Mutational analysis of a minibinder against a Nostoc collagen-like protein

The starting design was a helical minibinder of 92 residues that could not be placed reliably on its target, a collagen-like triple helix repeat-containing protein from Nostoc. All structures and effects on binding described here came from computation, not from measurement.

Target sequence: MSTQKPSQFRNSFLKAIAKQATFGIALLGMSLPLGMQAVYSQTPPNIVNSNVIQACVERDGKLKIVSSATACRKDQQPLNWNKVGPSGLPGLPGPQGVPGPQGLPGAQGTPGAQGTPGAQGTPGVSGYERVVITTVNEQLGAFGETVRFVSCPAGKKVVGGGGIIFNASGRWYVDTSGPVSDTQWAIAFANTTANLITAGQISVSAICVTANP

Starting design: MSNLSVEERLKIILLKVFKFLKKEGVATLTDDEFKFYQQQLIKLFKRVGKLVLPEEEGKEFAKGMEELIKKIKNAKQLDEFINKGYEFVKNL

Structure prediction before any mutation:
Amino acid sequence: MSTQKPSQFRNSFLKAIAKQATFGIALLGMSLPLGMQAVYSQTPPNIVNSNVIQACVERDGKLKIVSSATACRKDQQPLNWNKVGPSGLPGLPGPQGVPGPQGLPGAQGTPGAQGTPGAQGTPGVSGYERVVITTVNEQLGAFGETVRFVSCPAGKKVVGGGGIIFNASGRWYVDTSGPVSDTQWAIAFANTTANLITAGQISVSAICVTANP
Amino acid sequence: MSNLSVEERLKIILLKVFKFLKKEGVATLTDDEFKFYQQQLIKLFKRVGKLVLPEEEGKEFAKGMEELIKKIKNAKQLDEFINKGYEFVKNL
Repeated sequence: MSTQKPSQFRNSFLKAIAKQATFGIALLGMSLPLGMQAVYSQTPPNIVNSNVIQACVERDGKLKIVSSATACRKDQQPLNWNKVGPSGLPGLPGPQGVPGPQGLPGAQGTPGAQGTPGAQGTPGVSGYERVVITTVNEQLGAFGETVRFVSCPAGKKVVGGGGIIFNASGRWYVDTSGPVSDTQWAIAFANTTANLITAGQISVSAICVTANP
Repeated sequence: MSNLSVEERLKIILLKVFKFLKKEGVATLTDDEFKFYQQQLIKLFKRVGKLVLPEEEGKEFAKGMEELIKKIKNAKQLDEFINKGYEFVKNL
């Protein structure tokens, strides 16, 4: 059995910090990098909204496309419709906007912890249970990371999990989420800035099922 | 932080980091929880090095911290590392 002496551990830590101090002296002679710029905040609003087709309908039913309904003759009927096929107004970015609707950047990485499709009407066969732990008024300091563990009750195994941040100030992101054992889910939230960030509420959950049917 | 040196910024940030780590209360982590937390700490200090220090110094800082953290064997030692780290940085 190896013995970890406090002085050995402390010396290794001090060595790392001492190396940092030496680099700090050298940095006084070097130009600092300009650091991060907000390069991502480009919004290209290139929309020219001519999405309405205007037409004049002649008595014989023939359509004439026009730039404005006021161009219709007195014996014509104005008719317009949206260029977007199905239903009018929200047709365009409609249904399947793509931008992967969620800012949760797939930090899931959850390896197939499968929830049984809810066909379990029988008690004691799958024993589906969602365990949720909620905390309020959370803070996370500069470059900080906070880890939460959620355990399944005795006799159950974890098959999924995750977390939700409510009423956030600043940018919280999921650094890691996954099982740490057969019965416990862990999730880590991170702050990549030098500023304190807050959350009104953090809810973390584990999806648990009865082991060994 | 235009008025602070790199060293002063690093001290301030590390003080905040260790203060928060002390609040987390790690002494009672199970072995599986400890191993997970240990990996998250390595990521944390890599992030600090990358965002606070010039590139080469940041890499050296992250490597040094990773070597220290990997020597930690259990939750009790992790708690000791956090407490001693806080005191070290506070007294810089």

Each mutant was built on and compared with the template, meaning the best design up to that point. All mutations were in the binder.

(1) R47I/E57S was inferior to the starting design by the score. It removed a positive charge from helix 2 and a negative one from helix 3. Neither design had a dependable placement, so no contact could explain the difference.

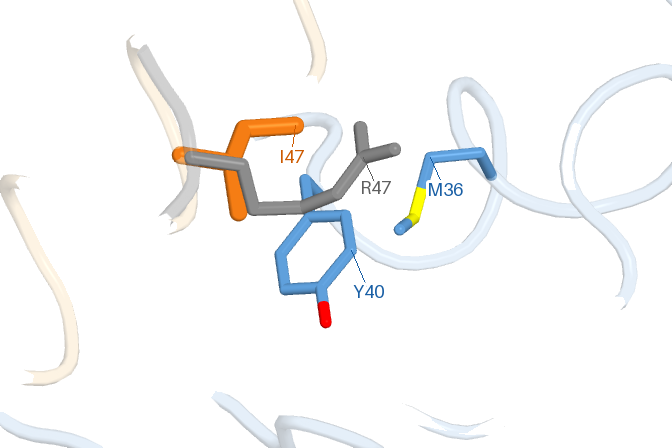
R47I with target M36 and Y40, the template overlaid on the mutant's pose; close-ups show the old side chain in gray, the new one in orange and target residues in blue. In every panel, a dashed line is a polar contact in that particular model; a bond that most other predictions lack is treated as absent in the text.

(2) E33D/Y37F was predicted to bind worse. Both mutations in helix 2 were conservative, shortening an acid and removing an aromatic hydroxyl, and the binder's position remained uncertain.

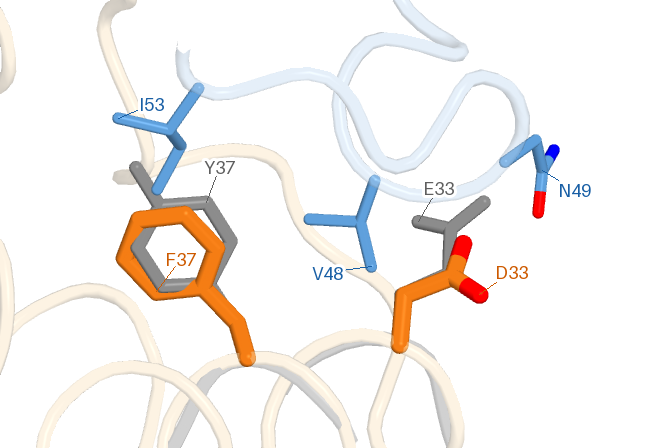
E33D and Y37F with target V48, N49 and I53, overlaid in the mutant's pose.

(3) For E24K/Q40P, predicted binding was worse. The pair reversed a charge in helix 1 and put a proline in helix 2. Proline may have distorted that helix, but there was no trustworthy interface to examine.

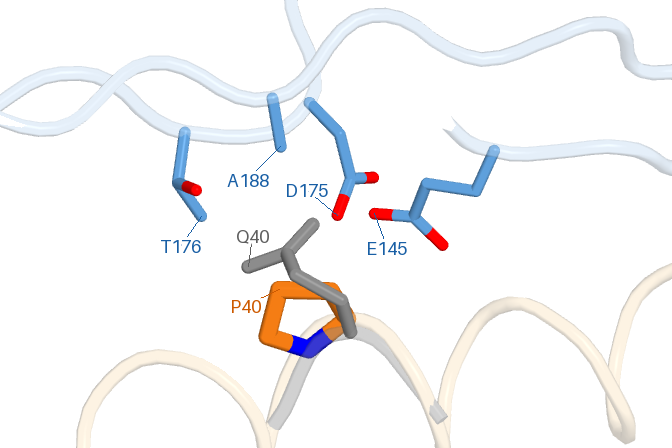
Q40P with target E145, D175, T176 and A188, overlaid in the mutant's pose.

(4) E33D/F81L was inferior by the score. The shorter acid was paired here with the loss of an aromatic ring in helix 4. No clear binding site emerged to account for the result.

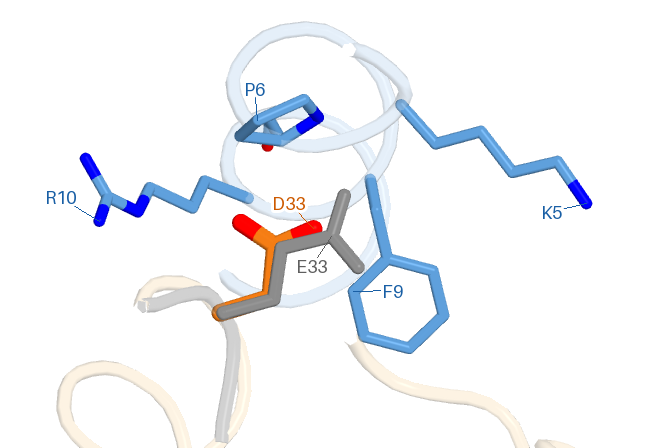
E33D with target K5, P6, F9 and R10, overlaid in the mutant's pose.

(5) K16R/Y37F was predicted to bind worse, although it preserved both the positive charge in helix 1 and the ring in helix 2. The interface was still undefined.

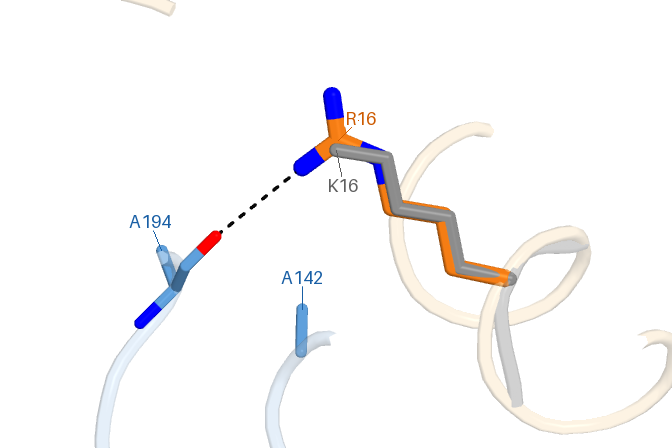
K16R with target A142 and A194, overlaid in the mutant's pose.

(6) Y37I/R47V proved inferior by the score, again without a reliable placement. It put two β-branched residues into helix 2, and their modest helix propensity may have contributed.

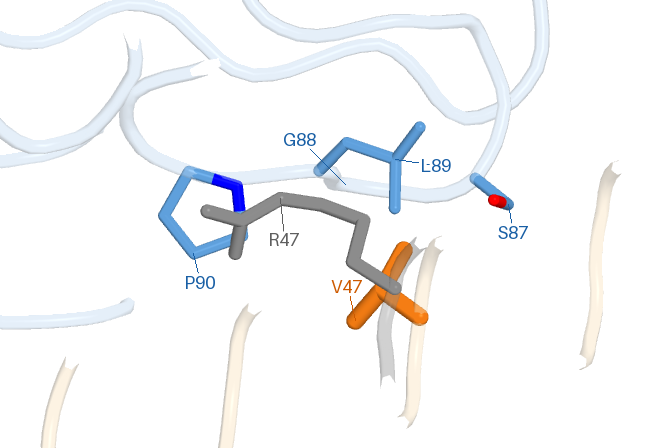
R47V with target S87, G88, L89 and P90, overlaid in the mutant's pose.

(7) D32L/E33I gave worse predicted binding. Replacing neighboring acids in helix 2 with hydrophobic side chains did not settle the binder on any part of the target.

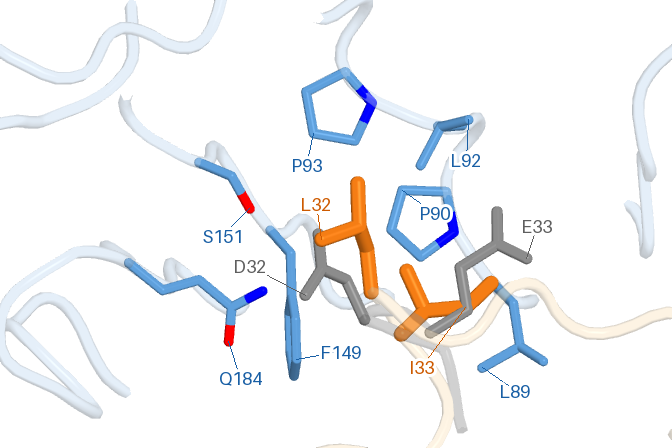
D32L and E33I with target L89, P90, L92, P93, F149, S151 and Q184, overlaid in the mutant's pose.

(8) E24L/R47N was inferior by the score. An acid in helix 1 became hydrophobic and an arginine in helix 2 became a short amide, but the complex was too uncertain to interpret.

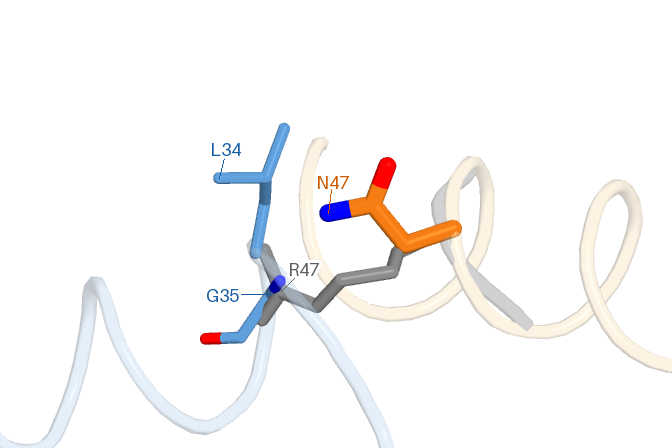
R47N with target L34 and G35, overlaid in the mutant's pose.

(9) V6F/F36S was predicted to bind worse. Helix 1 gained an aromatic ring while helix 2 lost one, and no dependable contacts showed which change mattered.

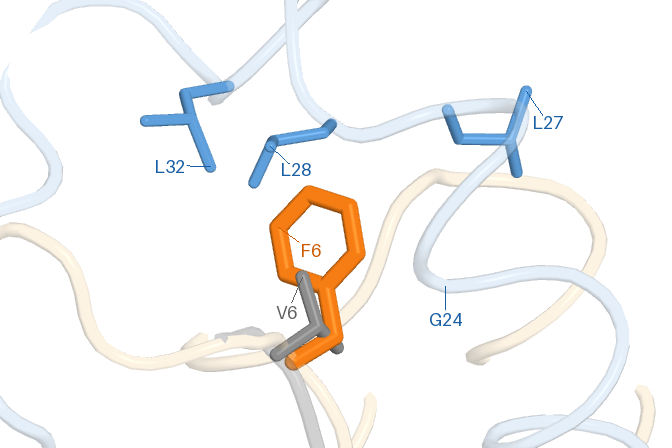
V6F with target G24, L27, L28 and L32, overlaid in the mutant's pose.

(10) R9Y/F36W was inferior by the score. Added aromatic bulk in helices 1 and 2 left the placement unresolved, and the starting design remained the template.

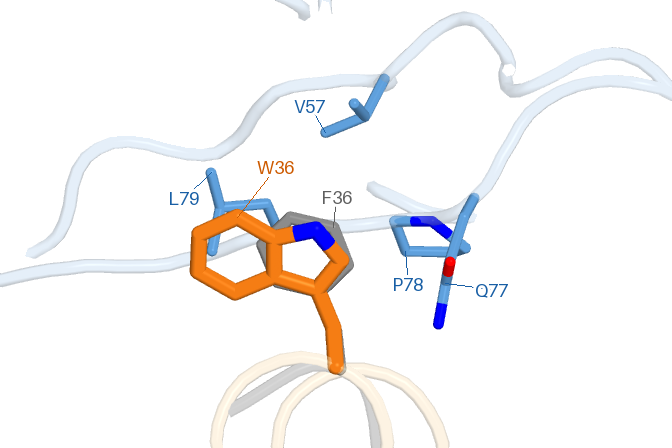
F36W with target V57, Q77, P78 and L79, overlaid in the mutant's pose.

(11) D32N/L51N was predicted to bind far better and became the template. The binder now had a defined position, with both new asparagines of helix 2 at the interface. N32 lay against target V180 and hydrogen-bonded to its backbone, while N51 rested on the target loop residue F143. Unlike aspartate, asparagine can donate hydrogen bonds and has no charge to bury, which may have suited the surroundings of target V180. At position 51, a small amide evidently fitted beside the aromatic ring. Neither mutation was tested alone, so the gain belonged to the pair.

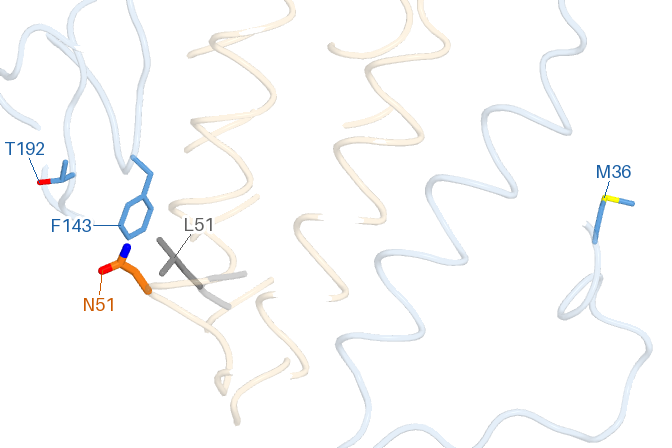
L51N with target M36, F143 and T192.

(12) L68M/L92W was about equal to the template by the score and was not retained. In helix 3, L68 had made no persistent contact, whereas M68 met target I17 and A18. The terminal L92 had only grazed target I17, while W92 lay against target F9 and F13. The binder also shifted, bringing its K16 to target A142 and its E57 into a salt bridge with target R10. Why these additional contacts brought no net benefit was unclear.

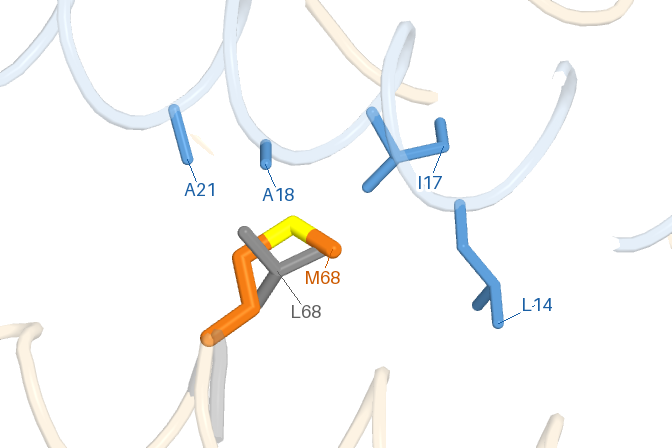
L68M with target L14, I17, A18 and A21, overlaid in the mutant's pose.

(13) K43H/K84E was superior by the score, and both mutations joined D32N/L51N in the template. In helix 2, K43 had formed a salt bridge with target D175; H43 stayed against that acid and hydrogen-bonded to it instead. Binder R47 gained a salt bridge to the same acid, Q40 gained a hydrogen bond to target T176, and F20 reached target L140. The shorter histidine may have let the arginine share the carboxylate. Position 84, in helix 4, had no lasting target contact before or after, but an indirect effect of its charge reversal could not be excluded.

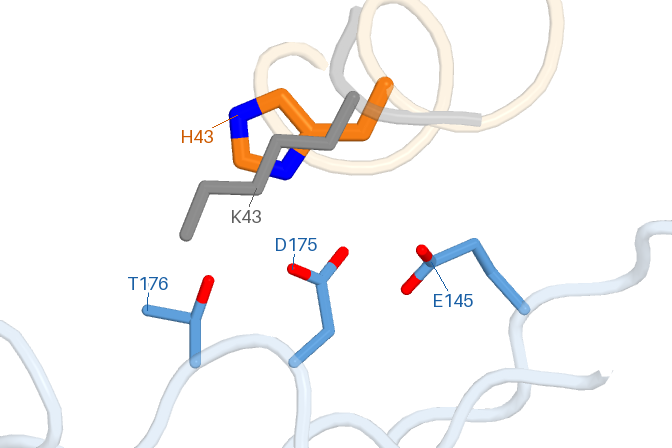
K43H with target E145, D175 and T176.

(14) G64V/F88A was predicted to bind worse and was discarded. F88, in helix 4, had packed against the helical target residues F13 and I17. Alanine lost those contacts, and the binder moved. Loss of this hydrophobic patch was a plausible cause. However, although neither G64 nor V64 consistently touched the target, valine might also have crowded the fold around helix 3.

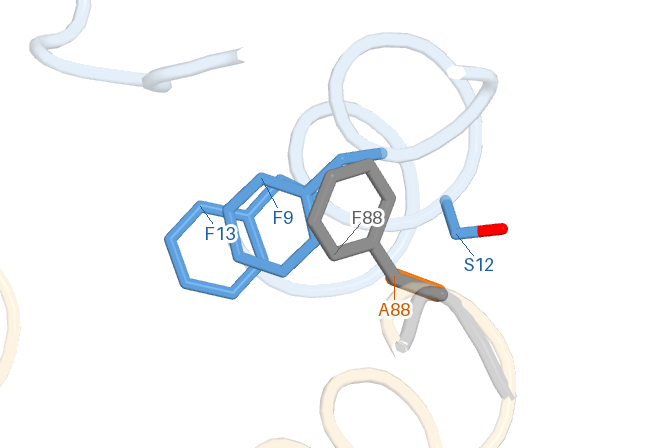
F88A with target F9, S12 and F13, overlaid in the mutant's pose.

(15) E24D/E80R left predicted binding essentially unchanged, so the template was kept. E24, in helix 1, had touched and hydrogen-bonded to target T146, which the shorter aspartate no longer held. In helix 4, E80 had lacked a stable partner, whereas R80 lay against target L27 and L28 in a shifted pose. The loss and the gain may have offset each other, or both may have mattered little.

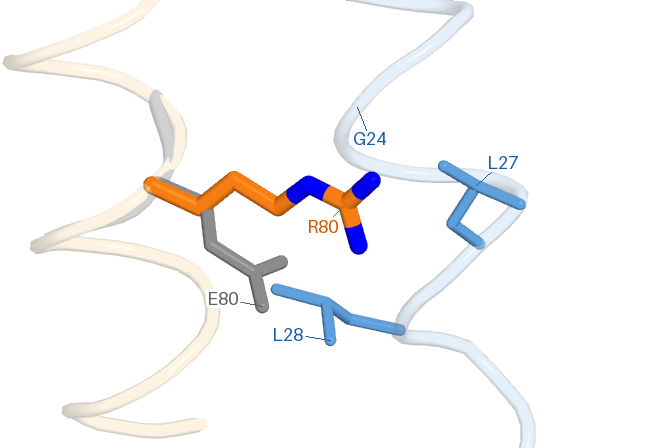
E80R with target G24, L27 and L28, overlaid in the mutant's pose.

(16) I13F/E33W was far inferior by the score and was not carried forward. I13, in helix 1, had rested on target F143, while E33, in helix 2, had contacted target F149 and Q184 and hydrogen-bonded to the latter. The mutant could no longer be placed reliably. The larger rings may not have fitted these sites, and the glutamate's hydrogen bond may have been missed, but the two mutations could not be separated.

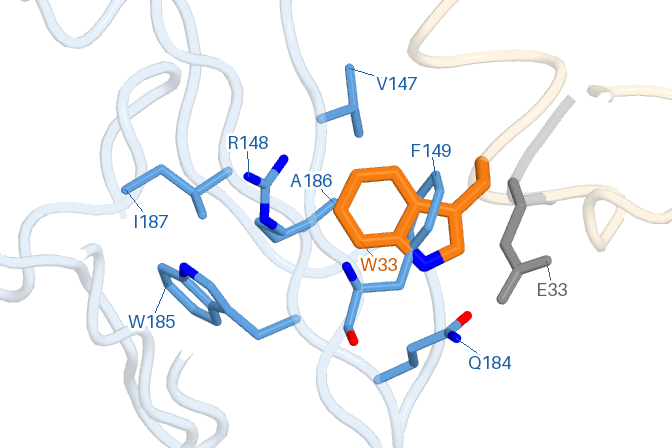
E33W with target V147, F149, Q184, A186 and their neighbors, the mutant overlaid on the template's pose.

(17) E24K/Q40P, the pair from mutant 3, was predicted to bind far worse than the current template and was rejected. E24 had hydrogen-bonded to target T146. Q40 had hydrogen-bonded to target E145, D175 and T176 and packed against target E145, V147 and A188. With the mutations, the defined binding mode disappeared. Proline cannot replace that polar network and tends to kink helices, making it the likelier cause, although lysine at position 24 may have contributed.

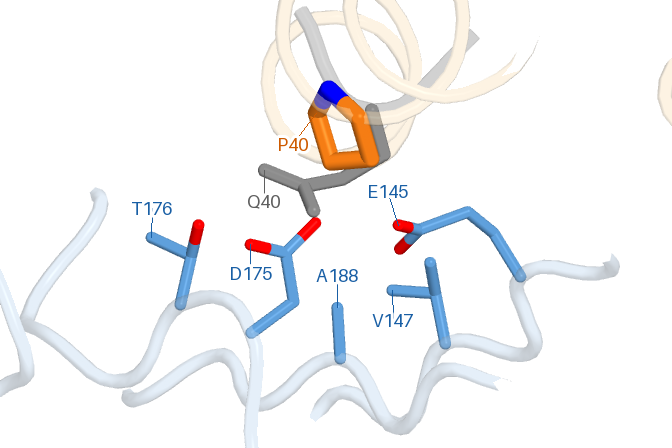
Q40P with target E145, V147, D175, T176 and A188, the mutant overlaid on the template's pose.

The best design was mutant 13, carrying D32N/K43H/L51N/K84E. It was far superior to the starting design by the score, and its interface was predicted with confidence.

Final sequence: MSNLSVEERLKIILLKVFKFLKKEGVATLTDNEFKFYQQQLIHLFKRVGKNVLPEEEGKEFAKGMEELIKKIKNAKQLDEFINEGYEFVKNL

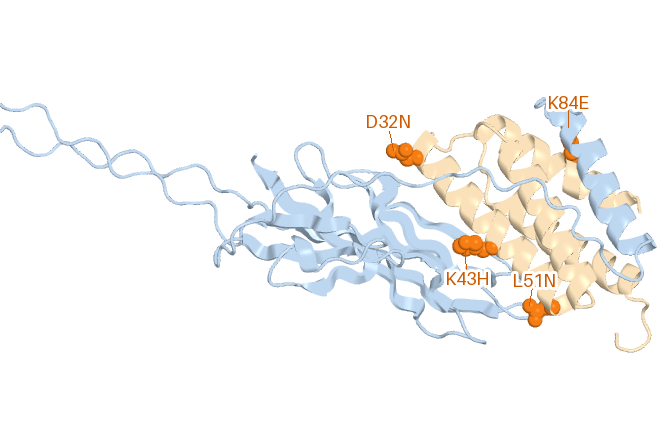
The whole final complex, with the target in pale blue, the binder in pale orange and the side chains of D32N/K43H/L51N/K84E as orange spheres.

The predictions favored a binder that laid helix 2 across the target's strands and the loop bearing target F143. Neutral amides at binder positions 32 and 51 were favored as a pair, meeting target V180 and F143. Between them, the binder's aromatic F36 covered a largely hydrophobic surface that included target V147, F149 and V180, with binder Y37 alongside. The target acids E145 and D175 were met by hydrogen-bonding or basic side chains at binder Q40, H43 and R47. The binder's aliphatic I13, L44, V48 and V52 gathered around target F143, and its F20 lay against target L140 and L196. A second hydrophobic patch joined binder F18, M65, F88 and V89 to target F13. These roles were inferred from modelled contacts and paired mutations.

The predictions disfavored pairs that put proline at position 40, placed large aromatics at positions 13 and 33, or trimmed F88 to alanine. Extra contacts from positions 68, 80 and 92 came with no net advantage. What they favored was an unbroken helix 2, with polar groups facing the target's acids and backbone and well-fitted hydrophobic groups on its nonpolar patches.